Engineer: The target is a response regulator with CheY-like receiver, AAA-type ATPase and DNA-binding domains, represented by this portion: MRILVVEDDPLIREFVVEALREAGYEVIHASNGEDALAWFGRRVADVLVTDIRLPGAIDGWQIAERCREQDPELPVIYATGFSPVAPRPVAGSVFLRKPFPPEEVVRAVNAVGRERHSSP

The starting nanobody is: QVQLVESGGGLVQAGGSLRLSCAASGFTSEILIMRWYRQAPGKEREWVAAINTVIGETYYADSVKGRFTISRDNAKNTVYLQMNSLKPEDTAVYYCNVFTVDDSLDGDYYWGQGTQVTVSA

Folding the sequences together gives this model.
């Protein structure tokens, strides 16, 4: 199972990516929404984990909405530092509030993903 | 071998126009995003515009919306920046940047060497 992680803070991104890889997931990552949508255009993700506020023109709400247009059942986890002013989460999505321990993101991905996935 | 070559920079008076080109060659990986950045003397490099090569969507920094247009030719791998209504504050070295992917789990970024744009009052 492949996870797309979108996070602009390099320290948090490395933290999340390493935790998911140690749990046995294939992980791709982007630091901005434009790269994230480009990854999704290749249809390479089974779960989206995204921050809401990102550099560039595309925020996490838009990433999730656009991904769900192509894959309506795509599991989405928003990993964010505070309550957004105008929240618009996609249906059935999950929120993780920063700061969170690495095991919390792994549990969230496990809960939304399928139990079986490819191993190396 | 991978190359990004910018061209089209120069000196222009305020209110004028320039068109920048960036030719990408030698890529075996898929280019998913092509971008323009700029860097004025003594300032940090800033993002200007981006185009998604798969779906064709374009994105702009607020400072250039309505004046600059990013586009790509039908043959792919060449991106343009049409700059209209130029202002002295647009003076900078303009850099082409591409985001590529392959079957690896990480994407790669490539930068051109830049082309100078100077807008005189």
């Amino acid at each position: 199972m492949r996870i797309l992680v979108v996070e602009d803070d390099p320290l948090i991104r490395e933290f999340v990516v390493e935790a998911l890889r140690e749990a046995g997931y294939e992980v791709i990552h982007a630091s901005n929404g434009e790269d994230a949508l480009a990854w999704f255009g290749r249809r390479v993700a089974d779960v989206l984990v995204t921050d809401i506020r990102l550099p560039g023109a595309i925020d996490g709400w838009q990433i999730a909405e656009r991904c769900r247009e192509q894959d309506p059942e795509l599991p989405v986890i928003y990993a964010t530092g505070f309550s957004p002013v105008a929240p618009r989460p996609v249906a059935g999505s999950v929120f993780l509030r920063k700061p969170f321990p690495p095991e919390e993101v792994v549990r969230a991905v496990n809960a939304v993903g399928r139990e079986r996935h490819s191993s190396p | 071998q991978v190359q990004l070559v910018e061209s089209g920079g120069g000196l222009v008076q305020a209110g004028g126009s320039l068109r920048l080109s960036c030719a990408a060659s030698g890529f075996t990986s898929e280019i998913l995003i092509m971008r323009w950045y700029r860097q004025a003397p003594g300032k940090e490099r800033e993002w200007v515009a981006a185009i998604n090569t798969v779906i064709g969507e374009t994105y702009y920094a607020d400072s250039v919306k309505g004046r600059f247009t990013i586009s790509r030719d039908n043959a792919k791998n060449t991106v343009y920046l049409q700059m209209n209504s130029l202002k002295p504050e647009d003076t900078a070295v303009y850099y082409c940047n591409v985001f590529t992917v392959d079957d690896s789990l990480d994407g790669d970024y490539y930068w051109g060497q830049g082309t100078q744009v100077t807008v005189s009052a």

Where do they meet?

Analyst: Mainly along a target helix bearing Glu34, Asp35, Ala38, Trp39 and Arg42. Numbering runs sequentially along each chain, without an antibody scheme. All structures and binding outcomes here are computed rather than measured.

Engineer: What comes of changing the binder's leucine 32 to serine and tyrosine 109 to histidine?

Analyst: Leu32 in CDR1 rests against target Ala38 and Arg42, while Tyr109 in CDR3 hydrogen-bonds to target Asp35. The pair is predicted to be deleterious. No reliable pose emerges, and neither change can be singled out.

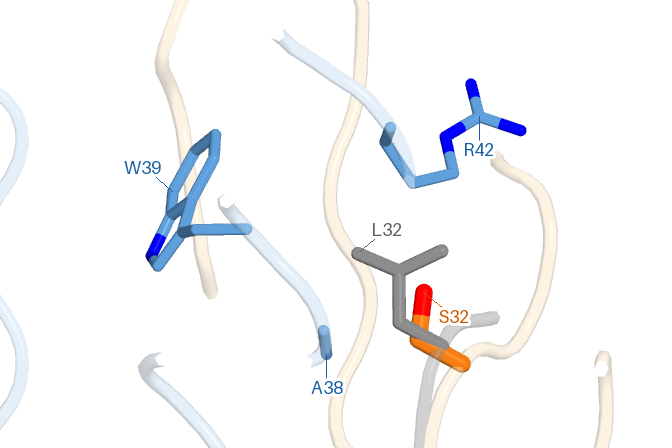
Leucine 32 to serine, with the old side chain gray, the new orange, and target Ala38, Trp39 and Arg42 blue. Only one of the repeated predictions is pictured each time, with dashes for its possible hydrogen bonds; the discussion ignores those that don't recur across predictions.

Engineer: And threonine 53 to isoleucine with glycine 107 to serine?

Analyst: Thr53 in CDR2 has no persistent contact, and Gly107 in CDR3 grazes target Trp39. The predicted effect is positive, so both enter the baseline, the best design so far. Ile53 still lacks a partner, but Ser107 lies against the tryptophan, possibly explaining the gain.

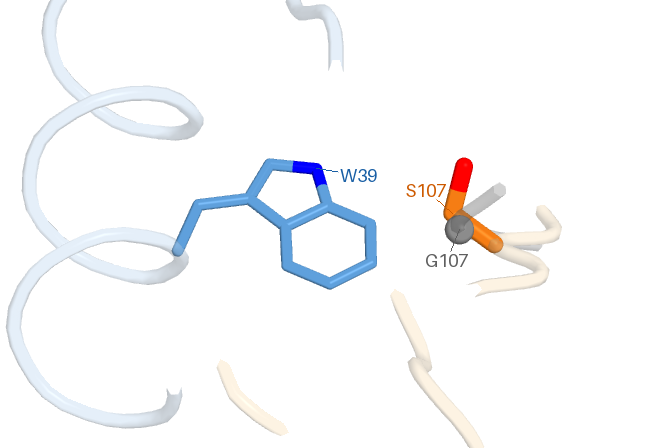
Glycine 107 to serine beside target Trp39.

Engineer: What about leucine 32 to aspartate, phenylalanine 99 to arginine and tyrosine 109 to histidine?

Analyst: Leu32 meets target Ala38 and Arg42, Phe99 in CDR3 covers target Asp35 and Trp39, and Tyr109 bonds to that aspartate. Predicted affinity is far lower. Without a dependable pose, the cause is unclear.

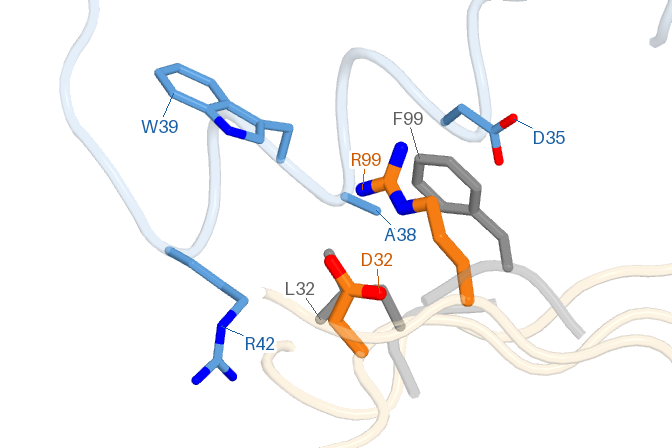
Phenylalanine 99 to arginine and leucine 32 to aspartate near target Asp35, Trp39 and Arg42.

Engineer: Leucine 32 to glutamine, isoleucine 33 to serine, arginine 35 to isoleucine and phenylalanine 99 to histidine?

Analyst: Leu32, Ile33 and Phe99 cover the target helix, while Arg35 in CDR1 hydrogen-bonds to target Asn32 and salt-bridges target Asp35. This round is expected to hurt badly. No convincing complex results, perhaps because nonpolar surface and a charge pair disappear together.

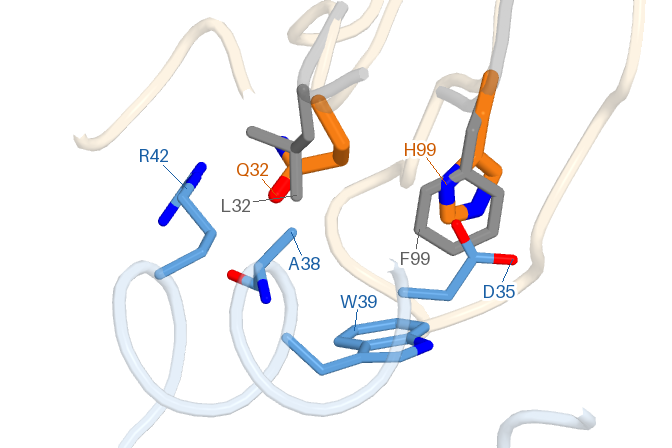
Leucine 32 to glutamine and phenylalanine 99 to histidine, overlaid on the earlier pose near target Asp35, Trp39 and Arg42.

Engineer: How does isoleucine 33 to valine fare?

Analyst: Ile33 in CDR1 sits against target Glu34 and Ala38. Valine is inferior by the score. One carbon smaller, it only skims the helix, which may loosen the fit. Tyr109 gains a hydrogen bond to target Ser31, but binder Asp103 and Ser107 lose target Arg42 and Trp39, respectively.

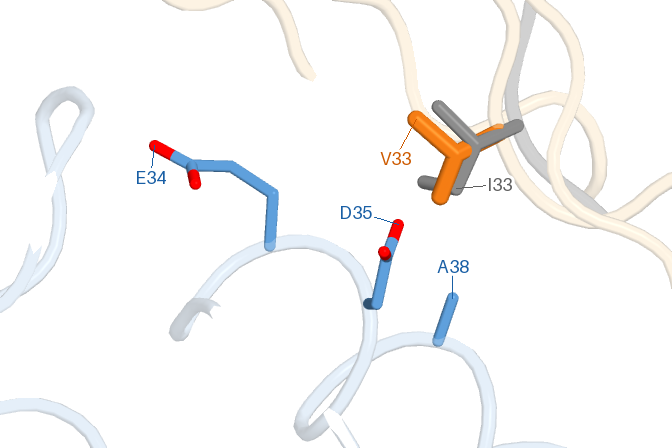
Isoleucine 33 to valine beside target Glu34, Asp35 and Ala38.

Engineer: Asparagine 52 to valine with tyrosine 109 to histidine?

Analyst: Asn52 in CDR2 brushes target Ala38, and Tyr109 bonds to target Asp35. The predicted effect is strongly negative, with no trustworthy pose to explain it.

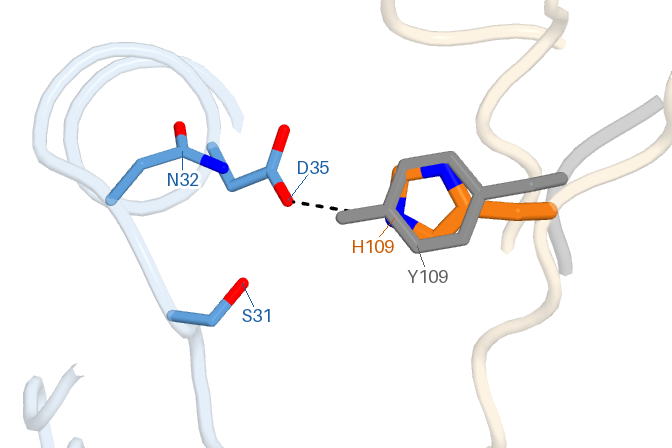
Tyrosine 109 to histidine near target Ser31, Asn32 and Asp35.

Engineer: Suppose a round combines leucine 32 to aspartate, isoleucine 33 to valine and phenylalanine 99 to arginine.

Analyst: The old side chains cover target Glu34, Asp35, Ala38, Trp39 and Arg42. The combination is predicted to be beneficial and becomes the baseline. Asp32 salt-bridges target Arg42, and Arg99 pairs with target Asp35, despite nearing Arg42's like charge. Val33 touches only lightly, while binder Asn52 and Val54 settle against the helix. Charge matching probably contributes, though the same two charges were in the third round, so context matters.

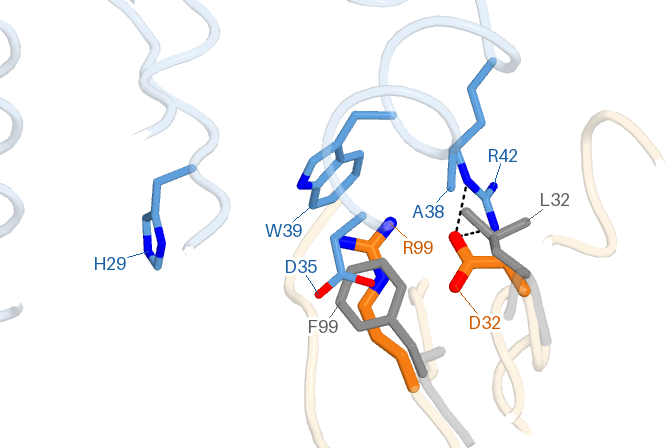
Phenylalanine 99 to arginine and leucine 32 to aspartate near target Asp35, Trp39 and Arg42.

Engineer: Arginine 35 to glutamine, arginine 99 to asparagine, leucine 105 to serine and tyrosine 109 to arginine?

Analyst: Arg35, Arg99 and Tyr109 converge on target Asp35, while Leu105 in CDR3 nestles against target Arg2, Trp39 and Val44. Predicted affinity is much lower. The placement becomes uncertain, plausibly from losing both salt bridges and hydrophobic packing.

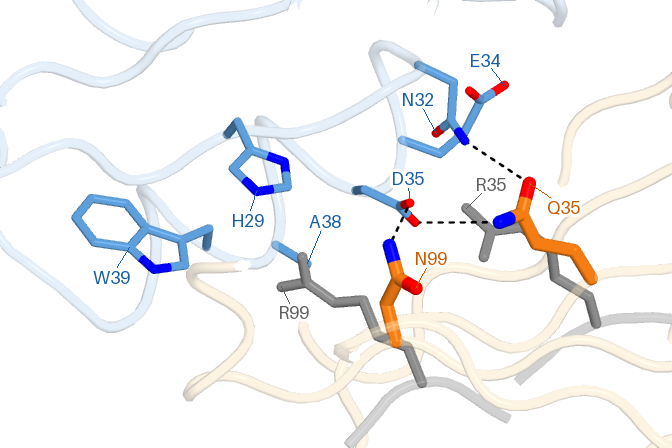
Arginine 99 to asparagine and arginine 35 to glutamine near target Asn32, Asp35 and Trp39.

Engineer: What does aspartate 32 to glycine do?

Analyst: Asp32 lies against target Arg42 in a salt bridge. Glycine is expected to hurt greatly. No reliable pose remains, suggesting that this side chain anchors CDR1.

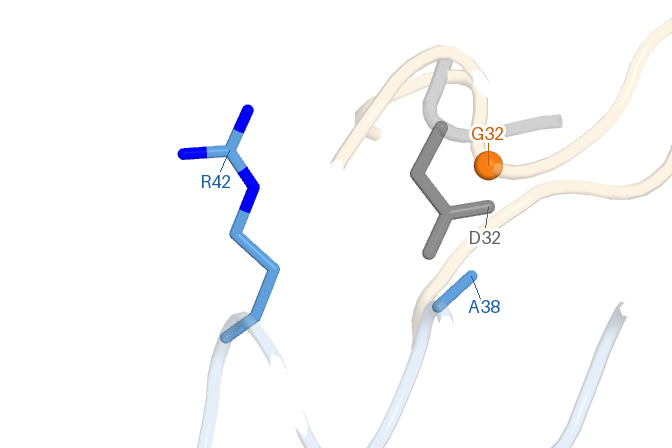
Aspartate 32 to glycine beside target Ala38 and Arg42.

Engineer: And glutamate 57 to aspartate with tyrosine 59 to arginine?

Analyst: In CDR2, Glu57 pairs with target Arg66, and Tyr59 leans on target Glu34 and Ile58. The variant is far inferior by the score. The binder relocates, with both new residues against target Phe15 and Arg59 salt-bridging target Glu14. A shorter acid and a lost ring may no longer suit the original site.

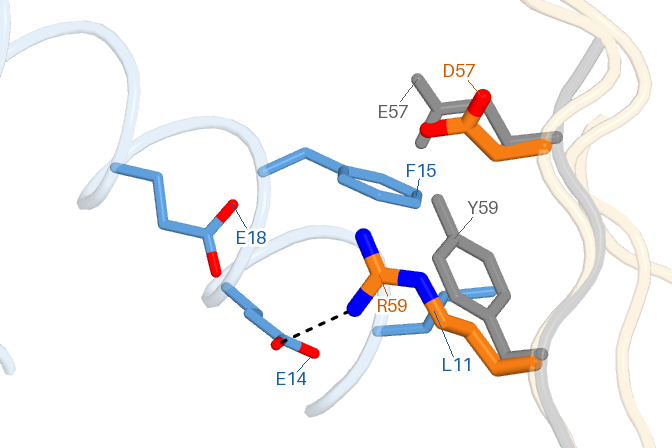
Tyrosine 59 to arginine and glutamate 57 to aspartate near target Glu14 and Phe15, with the old binder overlaid on the new pose.

Engineer: Glutamate 30 to serine, arginine 35 to tyrosine, isoleucine 55 to phenylalanine and tyrosine 109 to leucine?

Analyst: Glu30 in CDR1 pairs with target Arg42, Arg35 and Tyr109 hold target Asp35, and Ile55 in CDR2 skims target Leu37, Gly41 and Arg66. The set is predicted to be highly deleterious. It yields no credible pose, perhaps because target charges lose their partners.

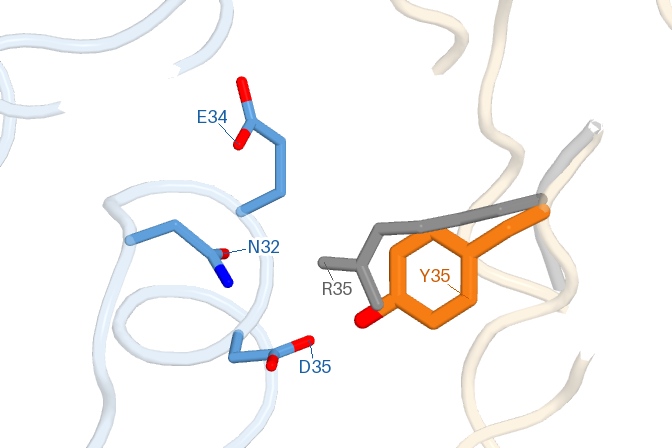
Arginine 35 to tyrosine, overlaid on the earlier pose near target Asn32, Glu34 and Asp35.

Engineer: What about asparagine 52 to valine alone?

Analyst: Asn52 now rests on target Ala38. The change is expected to help and joins the baseline. Val52 also reaches target Glu34, and Tyr59 gains a hydrogen bond to target Arg66, although Val54 leaves the alanine. A small nonpolar group likely suits that alanine's methyl better than an amide does.

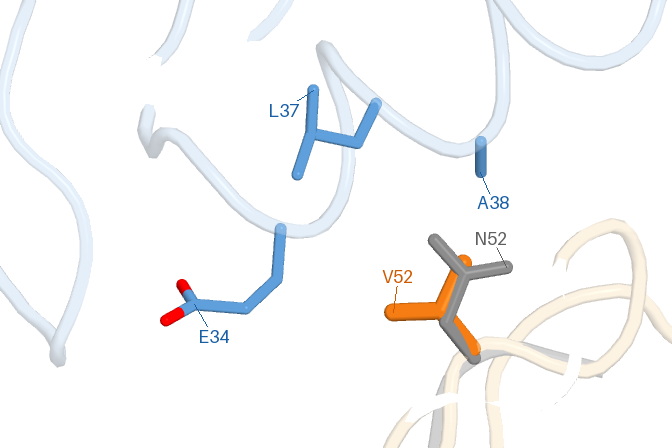
Asparagine 52 to valine beside target Glu34, Leu37 and Ala38.

Engineer: And tyrosine 109 to histidine alone?

Analyst: Tyr109 hydrogen-bonds to target Asp35. The swap is predicted to be neutral, so the baseline stays. Histidine keeps the bond, which apparently suffices in this background.

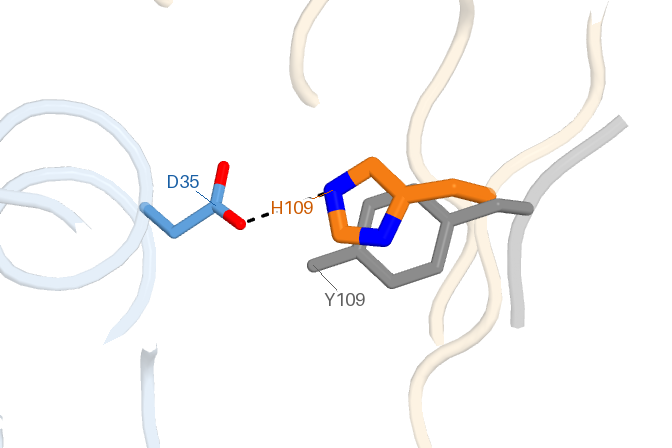
Tyrosine 109 to histidine beside target Asp35.

Engineer: Aspartate 103 to glutamate?

Analyst: Asp103 in CDR3 no longer has a steady partner. Predicted affinity is about the same, and the baseline stands. Glutamate finds none either, probably leaving its extra length irrelevant.

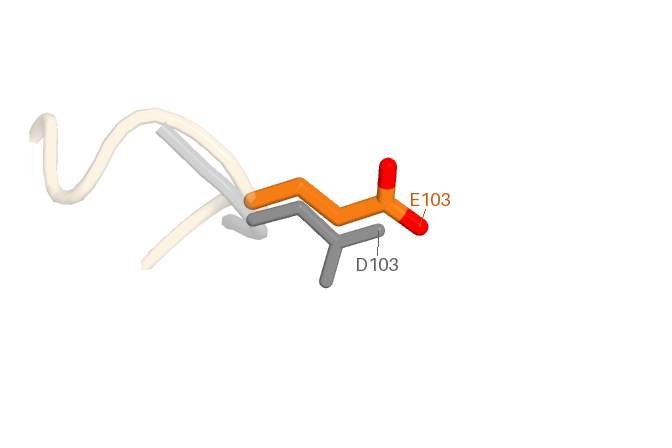
Aspartate 103 to glutamate, with no target residue close enough to draw.

Engineer: Aspartate 32 to glutamate?

Analyst: Asp32 salt-bridges target Arg42. The predicted effect is sharply negative. Glutamate keeps the bridge, but binder Val101 loses target Arg42 and Ser107 loses target Trp39. The longer side chain may disturb neighbouring packing.

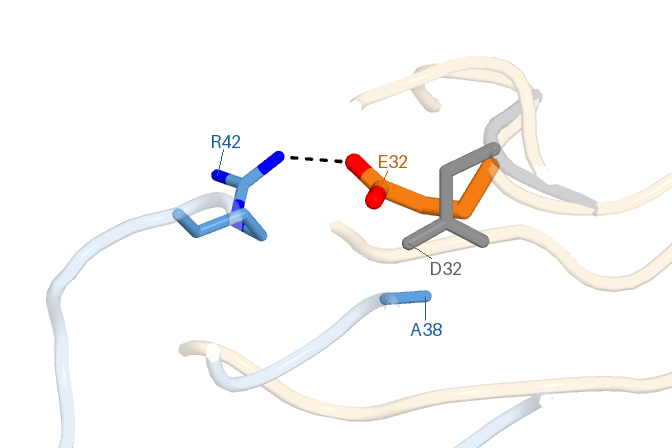
Aspartate 32 to glutamate beside target Ala38 and Arg42.

Engineer: Arginine 35 to lysine, glycine 56 to aspartate, aspartate 106 to glutamate and tyrosine 109 to histidine?

Analyst: Arg35 engages target Asn32 and Asp35, and Tyr109 the latter. Gly56 in CDR2 and Asp106 in CDR3 have no lasting contacts. This variant is superior by the score, and all four changes enter the baseline. Lys35 and His109 preserve the bonds while the new acids stay free, so contacts don't explain the gain.

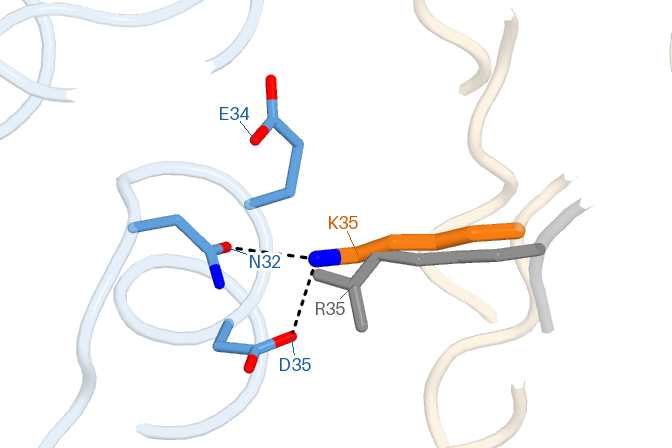
Arginine 35 to lysine beside target Asn32, Glu34 and Asp35.

Engineer: Valine 52 to histidine, valine 101 to isoleucine and leucine 105 to alanine?

Analyst: Val52 touches target Glu34 and Ala38, Val101 in CDR3 meets target Trp39 and Arg42, and Leu105 covers target Arg2, Trp39 and Val44. These changes are expected to hurt severely. No dependable pose emerges, possibly through crowding at 52 or 101, or a gap at 105.

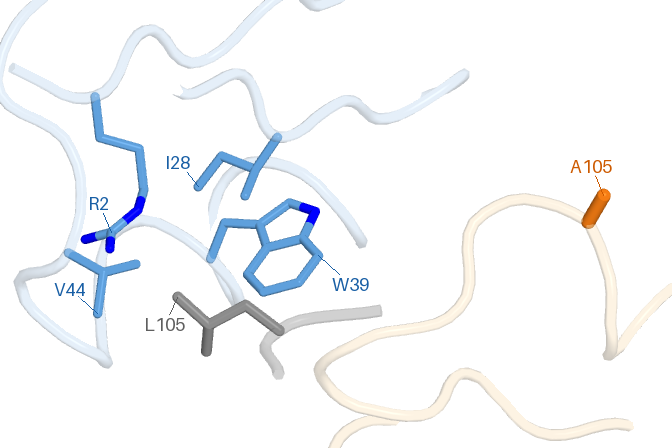
Leucine 105 to alanine, overlaid on the earlier pose near target Arg2, Trp39 and Val44.

Engineer: Which design is best overall?

Analyst: The one from the sixteenth round, with a confidently modelled interface and far higher predicted affinity than the start: QVQLVESGGGLVQAGGSLRLSCAASGFTSEIDVMKWYRQAPGKEREWVAAIVIVIDETYYADSVKGRFTISRDNAKNTVYLQMNSLKPEDTAVYYCNVRTVDDSLESDHYWGQGTQVTVSA

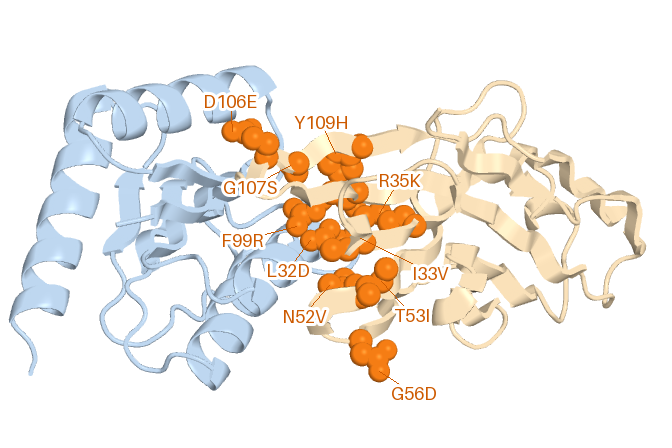
The final complex, with the target pale blue, the binder pale orange, and side chains that differ from the start as orange spheres.

Engineer: What does this target want from a binder?

Analyst: The predictions favor matched charges around close packing. Target Arg42 takes acids at binder positions 30 and 32, specifically aspartate at 32. Target Asp35 takes lysine or arginine at 35, arginine at 99, which ends up bonding to its backbone, and a hydrogen-bonding ring at 109. Binder Glu57 and Tyr59 serve target Arg66. For packing, binder Val52 suits target Ala38, while binder Val101, Leu105 and Ser107 surround target Trp39.

They disfavor removing or lengthening the side chain of binder Asp32, stripping several partners from target Asp35, and replacing the binder's 57 and 59 pair with aspartate and arginine. They also caution against judging a change outside its context: valine at 33 is expected to hurt alone, yet belongs to a combination predicted to be beneficial.